How does an antibody grip a surface where greasy side chains lie among polar and charged ones? The site on this DUF3887 domain-containing protein from Sphingomonas spans helices and strands, and covering it means shielding hydrocarbon from water while finding partners for any polar groups that get buried.

The target sequence: MRKVMLVVVAVLAAGSAQAAEQGQYGAALRLIVTQAAEGRCPAEVMAEPLLSACRDQMPAMKPALAAQGTVERVSFVRAEQEGDARVETYAVNYAGGRAMIWSIGNRKDGKFTTAYTLGD

The starting antibody Fv: VH: QVQLVQSGAEVKKPGASVKVSCKASGYTFTNALMNWVRQAPRQGLEWMGMIIFSSGTPRYAQKFKDRVTMTRDTSTSTVYMELSSLRSEDTAVYYCARQIQLFPRRALQYWGQGTLVTVSS VL: DIVMTQTPLSLSVTPGQPASISCRSSESLVSSFGFTYLYWYLHKPGQPPQLLIYLASIRASGVPDRFSGSGSGTDFTLKISRVEAEDVGVYYCMQSLRLTLTFGGGTKVEIK

Structure prediction before any mutation:
Amino acid sequence: MRKVMLVVVAVLAAGSAQAAEQGQYGAALRLIVTQAAEGRCPAEVMAEPLLSACRDQMPAMKPALAAQGTVERVSFVRAEQEGDARVETYAVNYAGGRAMIWSIGNRKDGKFTTAYTLGD
Amino acid sequence: QVQLVQSGAEVKKPGASVKVSCKASGYTFTNALMNWVRQAPRQGLEWMGMIIFSSGTPRYAQKFKDRVTMTRDTSTSTVYMELSSLRSEDTAVYYCARQIQLFPRRALQYWGQGTLVTVSS
Amino acid sequence: DIVMTQTPLSLSVTPGQPASISCRSSESLVSSFGFTYLYWYLHKPGQPPQLLIYLASIRASGVPDRFSGSGSGTDFTLKISRVEAEDVGVYYCMQSLRLTLTFGGGTKVEIK
Repeated sequence: MRKVMLVVVAVLAAGSAQAAEQGQYGAALRLIVTQAAEGRCPAEVMAEPLLSACRDQMPAMKPALAAQGTVERVSFVRAEQEGDARVETYAVNYAGGRAMIWSIGNRKDGKFTTAYTLGD
Repeated sequence: QVQLVQSGAEVKKPGASVKVSCKASGYTFTNALMNWVRQAPRQGLEWMGMIIFSSGTPRYAQKFKDRVTMTRDTSTSTVYMELSSLRSEDTAVYYCARQIQLFPRRALQYWGQGTLVTVSS
Repeated sequence: DIVMTQTPLSLSVTPGQPASISCRSSESLVSSFGFTYLYWYLHKPGQPPQLLIYLASIRASGVPDRFSGSGSGTDFTLKISRVEAEDVGVYYCMQSLRLTLTFGGGTKVEIK
């Protein structure tokens, strides 16, 4: 019996949906939300004002994100242009079964000034 | 950095309309939720509604939904609130306020200076 | 709409003494992701409202550490450990769990 078969099927199904639409910011978003759940603000992908907002909000954010469990999947939903800034929206699926909708954008020199969630 | 500058004070008769402008500047304007809050004399703060700047989609407080219109102009980075069928109880200071969306913050952190609207016969 | 109830309506405080303001919401302000969407503002006449506390307990930038927020669920408190003359004004709680924002009725703080 192949213990890895369920994981491979899930990855292929998600990969097929992801290949139909393209996002550019998914890896950075995954890093941000996973490190925030561990109490860290990754300065390699965060510029101001996002970096300071992450640090200021950490007392509330760490327990809330950690309570969701590990991130299983980050799925691209859409991209939008606002002025000269690209903003991408993702569904972040957690092991506990919930999804959180996140946006990330305004990329400059590999760093982002914008990231947020409206929660549910 | 972020500045919200509102149009000047206005005096109106009952039954008229008023349109208050709020011009935003600063690099964090993207994805702004622009809110309008008023305060009548000796009253508390009262939320009137908001507009999503990027889409122009408004949401109004139930009390005002039949009399208020919120719009925006992306070329000038300006939002507008128009209140029609004015009554004396609409005499108030009207504020625009930017709702911060960085992480799960949702605060009204940046406020305009306020616009006094006086409704009198 | 979520109803926000503040007590007391006014406080008269000797300078240097503590003050405490309560806010109660008609529903829990904790989202399904564990964020508590409760905020405190100070409104001085002739000035726009100033954000003091966000997410129930986090001081906004530039706010003195004599201000503290606490509470969860439906019951919240703003404390001023030592009231100073510049703290005079009307304090409001606000919720943003819903897109329809609502404020408490306000608490006027005065110096005796």

Every structure and every verdict on binding here comes from prediction, with nothing measured. Numbering is sequential along each chain, and substitutions carry forward only when they improve on the running best.

## Round 1

Heavy-chain N31P + light-chain S32D, in CDR-H1 and CDR-L1, gives a predicted gain and becomes the running best. Pro31 gives up hydrogen bonds to target Glu82 and Tyr116, while Asp32 rests against target Arg98 without serine's bonds. New packing appears elsewhere, including heavy-chain Phe53 on target Glu82, and may compensate. Neither substitution can take the credit alone.

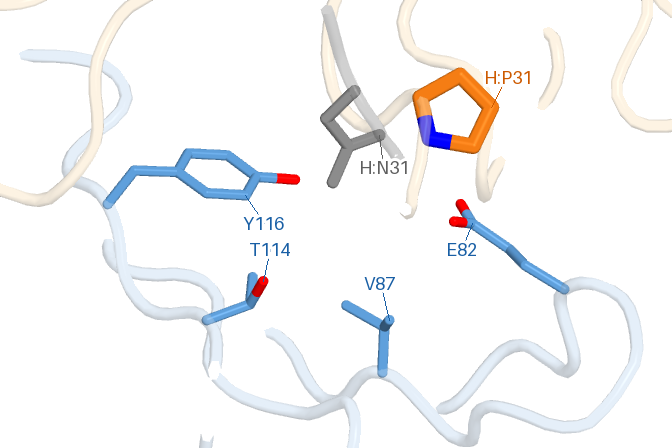
Heavy-chain N31P near target Glu82 and Tyr116, with the old side chain gray, the new orange and the target blue. The close-ups each come from a single predicted structure, whose polar contacts are dashed; some don't hold up in repeat predictions, and the text doesn't count them.

## Round 2

Heavy-chain F53N + S54Y, in CDR-H2, leaves computed binding about level. Asn53 largely lets go of target Glu82, while the bigger Tyr54 reaches target Arg78 and Glu80, plausibly an even trade.

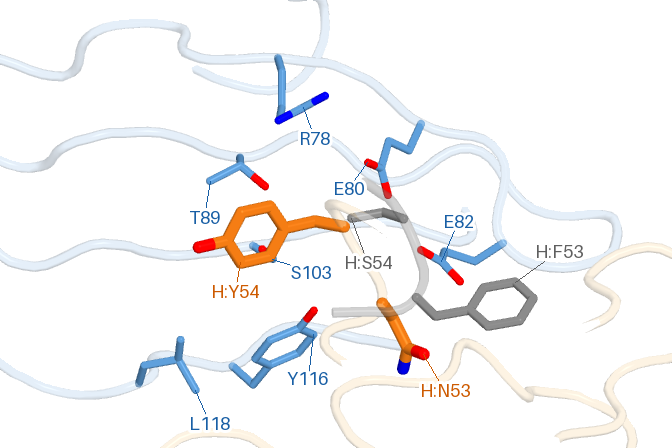
Heavy-chain F53N + S54Y beside target Arg78, Glu80 and Glu82.

## Round 3

With heavy-chain I52L + F103M, the ranking hardly moves. Leu52 in CDR-H2 finds target Leu118. In CDR-H3, methionine keeps phenylalanine's contacts with target Met61, Leu65 and Trp102, suggesting that this greasy patch does not require a ring.

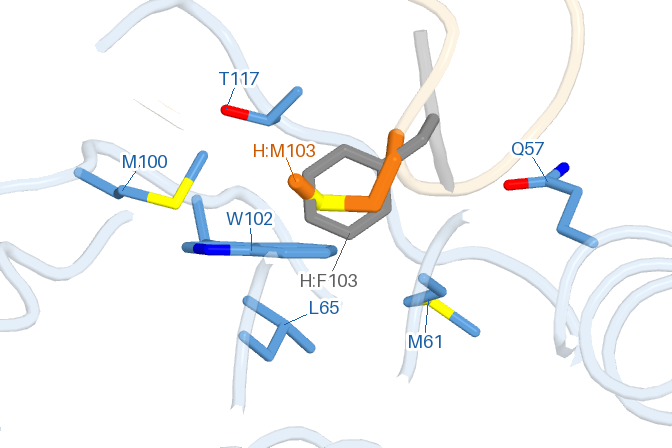
Heavy-chain F103M among target Met61, Leu65 and Trp102.

## Round 4

Light-chain F33S + Y37N, in CDR-L1, ranks lower. Phe33 lies across target Gln68, Tyr94, Arg98 and Met100; serine bonds to target Asp120 but abandons that surface. Asn37 loses tyrosine's glancing contact with the same aspartate, so either change could be responsible.

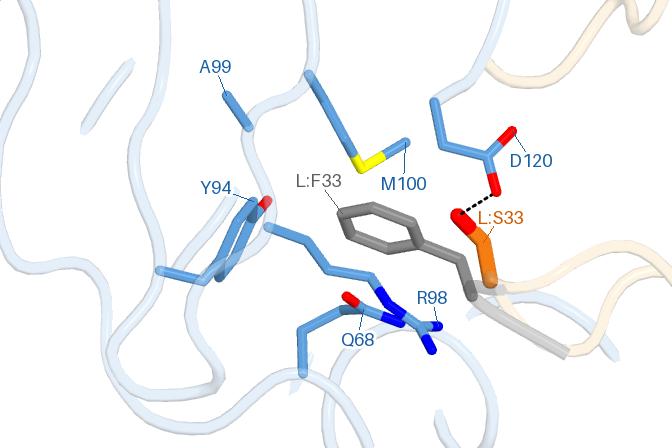
Light-chain F33S facing target Gln68, Arg98 and Asp120.

## Round 5

Computed binding goes down with heavy-chain S54H + light-chain Y54S. The histidine loses serine's backbone hydrogen bond with target Glu82, and shrinking the framework tyrosine removes its packing against target Gln57. Both losses may matter.

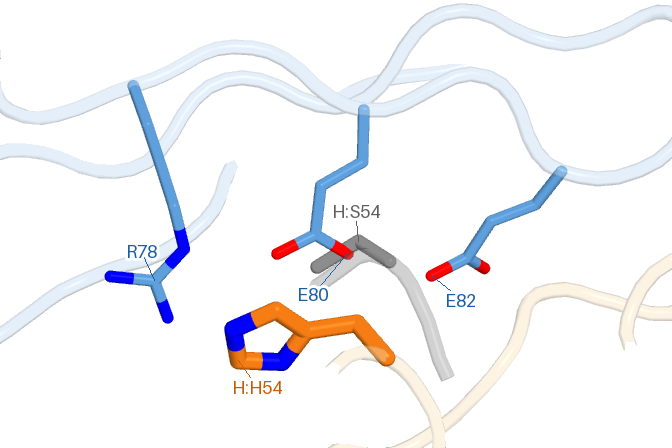
Heavy-chain S54H near target Arg78, Glu80 and Glu82.

## Round 6

Light-chain F33Q ranks about the same. Of the ring's broad contacts, glutamine keeps only target Arg98, while heavy-chain hydrogen bonds appear elsewhere. Losing the ring is therefore unlikely to explain round 4 by itself.

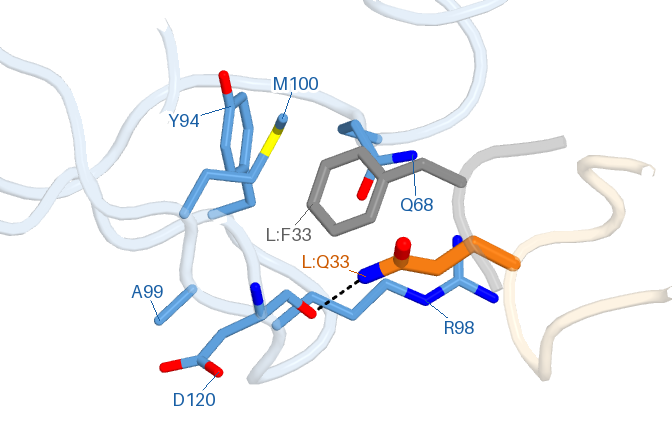
Light-chain F33Q beside target Arg98 and Met100.

## Round 7

Heavy-chain R105H, in CDR-H3, brings a large predicted loss. Arginine lies along target Leu118 and Gly119 and forms a salt bridge with Asp120. The shorter, mostly neutral histidine meets target Gln57 instead, and heavy-chain Leu102 loses its backbone bond to target Thr117. Arginine's reach and charge may hold the loop in this pose.

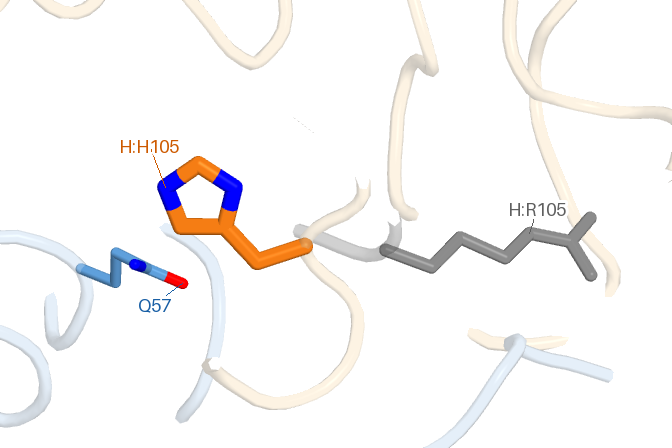
Heavy-chain R105H by target Gln57, with the old binder laid onto the new pose.

## Round 8

Light-chain D32Y makes no real difference to predicted binding. Aspartate and tyrosine both lean on target Arg98, so a negative charge seems to offer little advantage here.

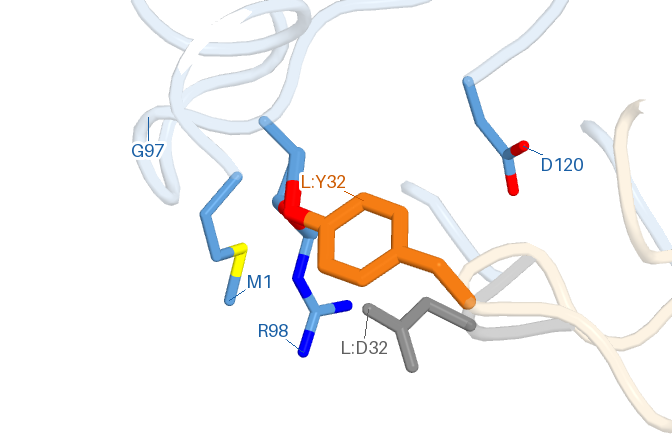
Light-chain D32Y near target Arg98 and Asp120.

## Round 9

Heavy-chain R105Y + light-chain Y54A is less likely to bind, by the model. The salt bridge to target Asp120 goes, Tyr105 only grazes target Gln57, and Ala54 no longer reaches it. Both positions figure in earlier losses, and we cannot separate them here.

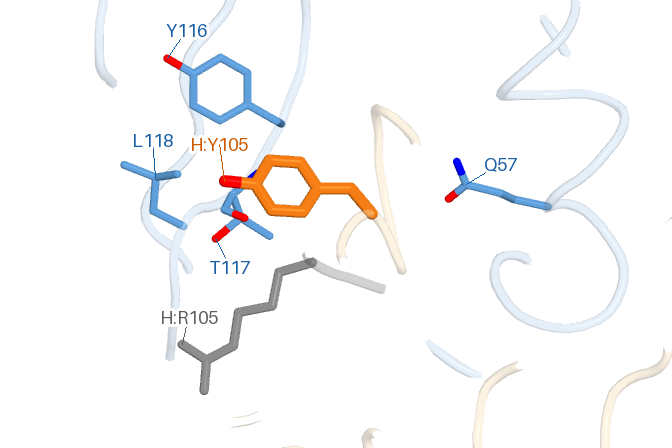
Heavy-chain R105Y near target Gln57 and Leu118, with the old binder laid onto the new pose.

## Round 10

Heavy-chain P104L + light-chain L55W, in CDR-H3 and CDR-L2, lowers computed binding. Both add packing, leucine on target Met61 and tryptophan on target Gln57 and Ala60. But the pose shifts, and heavy-chain contacts with target Leu50, Glu80 and Glu82 drop away. The added bulk may cost more than it brings.

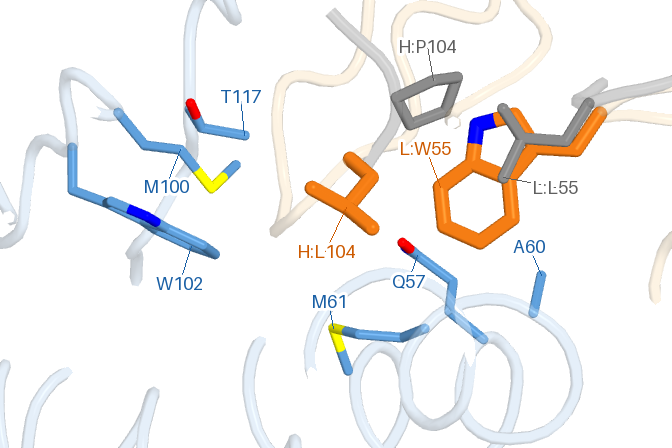
Heavy-chain P104L + light-chain L55W against target Gln57, Ala60 and Met61.

## Round 11

Heavy-chain T30G + light-chain S31E ranks far lower. Beforehand, Thr30 in CDR-H1 touches target Asn106, and Ser31 in CDR-L1 bonds to target Asp120. The variant cannot be placed reliably, so a looser loop from glycine, or repulsion between glutamate and Asp120, remains conjecture.

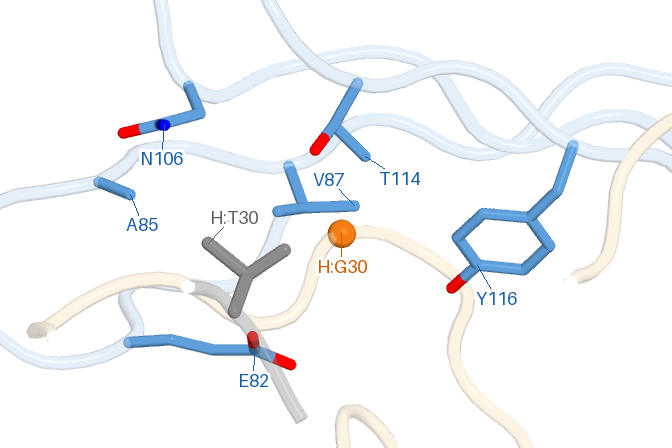
Heavy-chain T30G near target Asn106, with the variant laid onto the earlier pose.

## Round 12

The result for heavy-chain L102W + R105N is a predicted loss. Tryptophan reaches more hydrophobic surface, including target Ile32 and Met46, but forfeits leucine's backbone bonds with target Ala115 and Thr117. Asparagine also drops the salt bridge. The extra packing apparently cannot cover these losses.

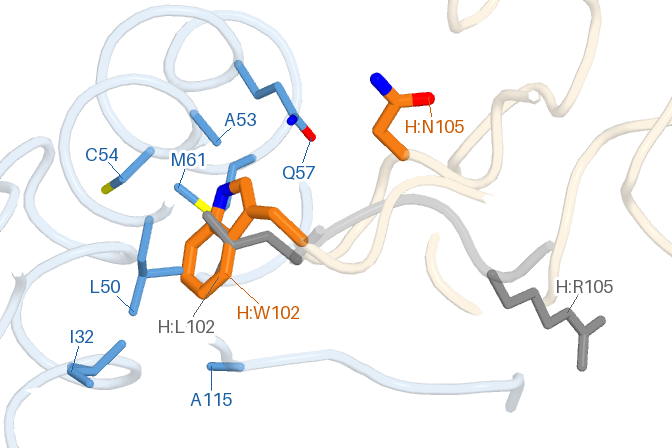
Heavy-chain L102W + R105N among target Ile32, Leu50 and Gln57.

## Round 13

With heavy-chain F103T + light-chain F35W, computed binding falls steeply. Threonine bonds to target Gln57 but vacates the patch of Met61, Leu65 and Trp102, while Trp35 in CDR-L1 adds target Met100. Lost hydrophobic packing is a likely cause, though the tryptophan may contribute.

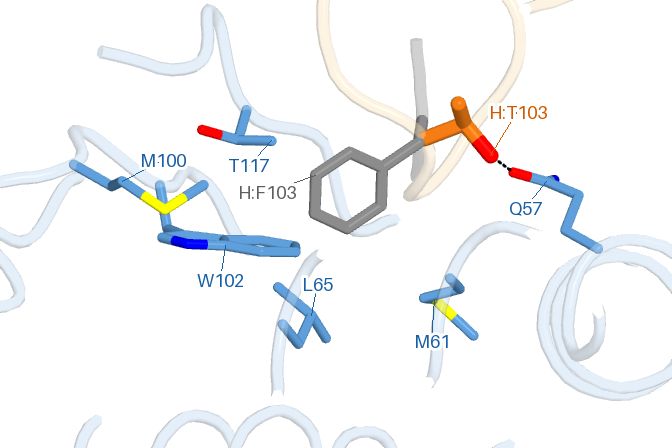
Heavy-chain F103T near target Gln57, Met61 and Trp102.

## Round 14

Heavy-chain L102V brings a large predicted gain and becomes the running best. The pose shifts: valine keeps target Ala53, while heavy-chain Phe103 takes over leucine's packing on target Leu50 and Cys54 and its backbone bonds with Ala115 and Thr117. The smaller residue seems to let its neighbor settle between helix and strand.

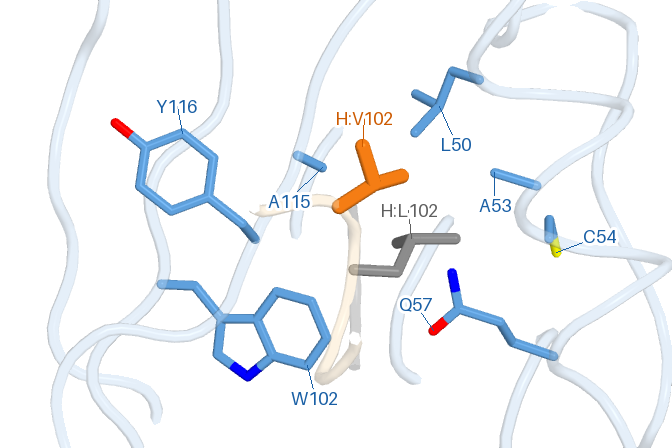
Heavy-chain L102V beside target Leu50, Ala53 and Gln57.

## Round 15

Heavy-chain P31N, a reversion, leaves the ranking essentially unchanged. Asparagine regains a backbone bond with target Glu82 and packing on Tyr116, where proline only brushes Glu82. Proline stays, though it appears dispensable in this setting.

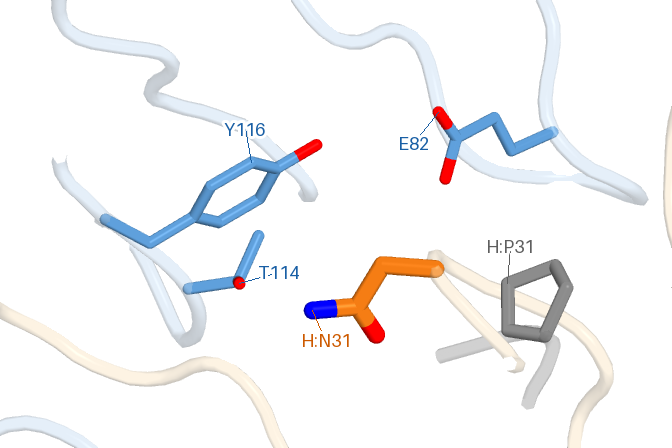
Heavy-chain P31N near target Glu82 and Tyr116.

## Round 16

Heavy-chain F103M + light-chain D32S is more likely to bind, by the model, and both substitutions carry forward. Methionine keeps the backbone pairing and much of the ring's packing, adding target Gln57. Serine gains hydrogen bonds to target Arg98 and Asp120, and may relieve repulsion between aspartates. F103M also appears in the level result of round 3, but with a different partner and before the shift, so the credit stays unassigned.

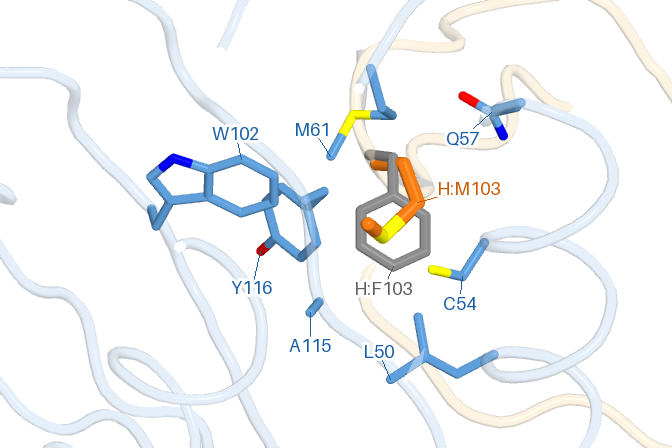
Heavy-chain F103M among target Leu50, Cys54, Met61 and Trp102.

## Round 17

Heavy-chain M103Q + P104A ranks far lower. Glutamine preserves the backbone pairing but loses target Trp102 and puts a polar amide in greasy surroundings. Alanine gives up proline's contact with target Met61 and probably loosens the loop. Either could account for the drop.

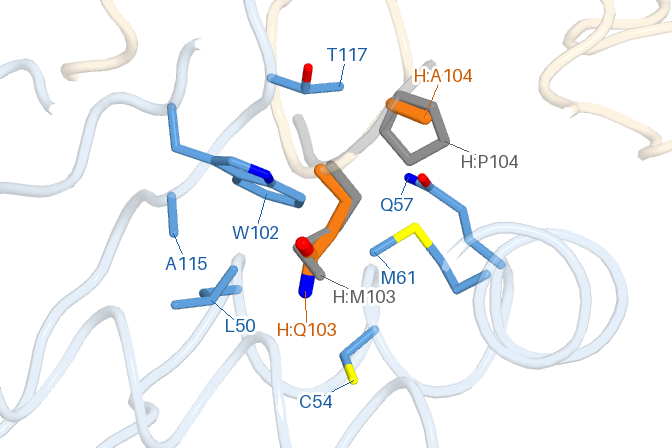
Heavy-chain M103Q + P104A near target Gln57, Met61 and Trp102.

## What the target wants

The overall best comes from round 16 and ranks far above the start. It carries heavy-chain N31P + L102V + F103M, with light-chain Ser32 restored.

Its sequence: VH: QVQLVQSGAEVKKPGASVKVSCKASGYTFTPALMNWVRQAPRQGLEWMGMIIFSSGTPRYAQKFKDRVTMTRDTSTSTVYMELSSLRSEDTAVYYCARQIQVMPRRALQYWGQGTLVTVSS VL: DIVMTQTPLSLSVTPGQPASISCRSSESLVSSFGFTYLYWYLHKPGQPPQLLIYLASIRASGVPDRFSGSGSGTDFTLKISRVEAEDVGVYYCMQSLRLTLTFGGGTKVEIK

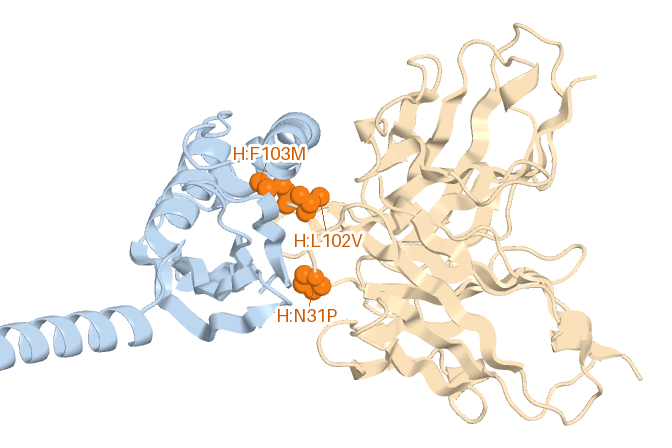
The final complex, with the target pale blue, the binder pale orange and side chains that differ from the start as orange spheres.

The predictions favor an interface centered on CDR-H3. Heavy-chain position 103 suits a sizeable hydrophobic side chain, methionine or phenylalanine, lodged among target Leu50, Cys54, Met61 and Trp102, with its backbone paired to Ala115 and Thr117. Compact heavy-chain Val102 gives the clearest single gain, and Pro104 is worth keeping. So is heavy-chain Arg105: every variant replacing it ranks lower, although all precede the shift that leaves it against target Gln57.

On the light chain, the predictions favor Ser32 bonding to target Arg98 and Asp120, and framework Tyr54 against target Gln57. Light-chain Phe33 and Phe35 cover nearby surface, though glutamine is tolerated at 33 in the earlier pose.

They disfavor polar residues at heavy-chain 103, extra bulk at heavy-chain 102 or 104, small residues at light-chain 54 and an acid at light-chain 31. These warnings rest on paired substitutions, so each remains an inference.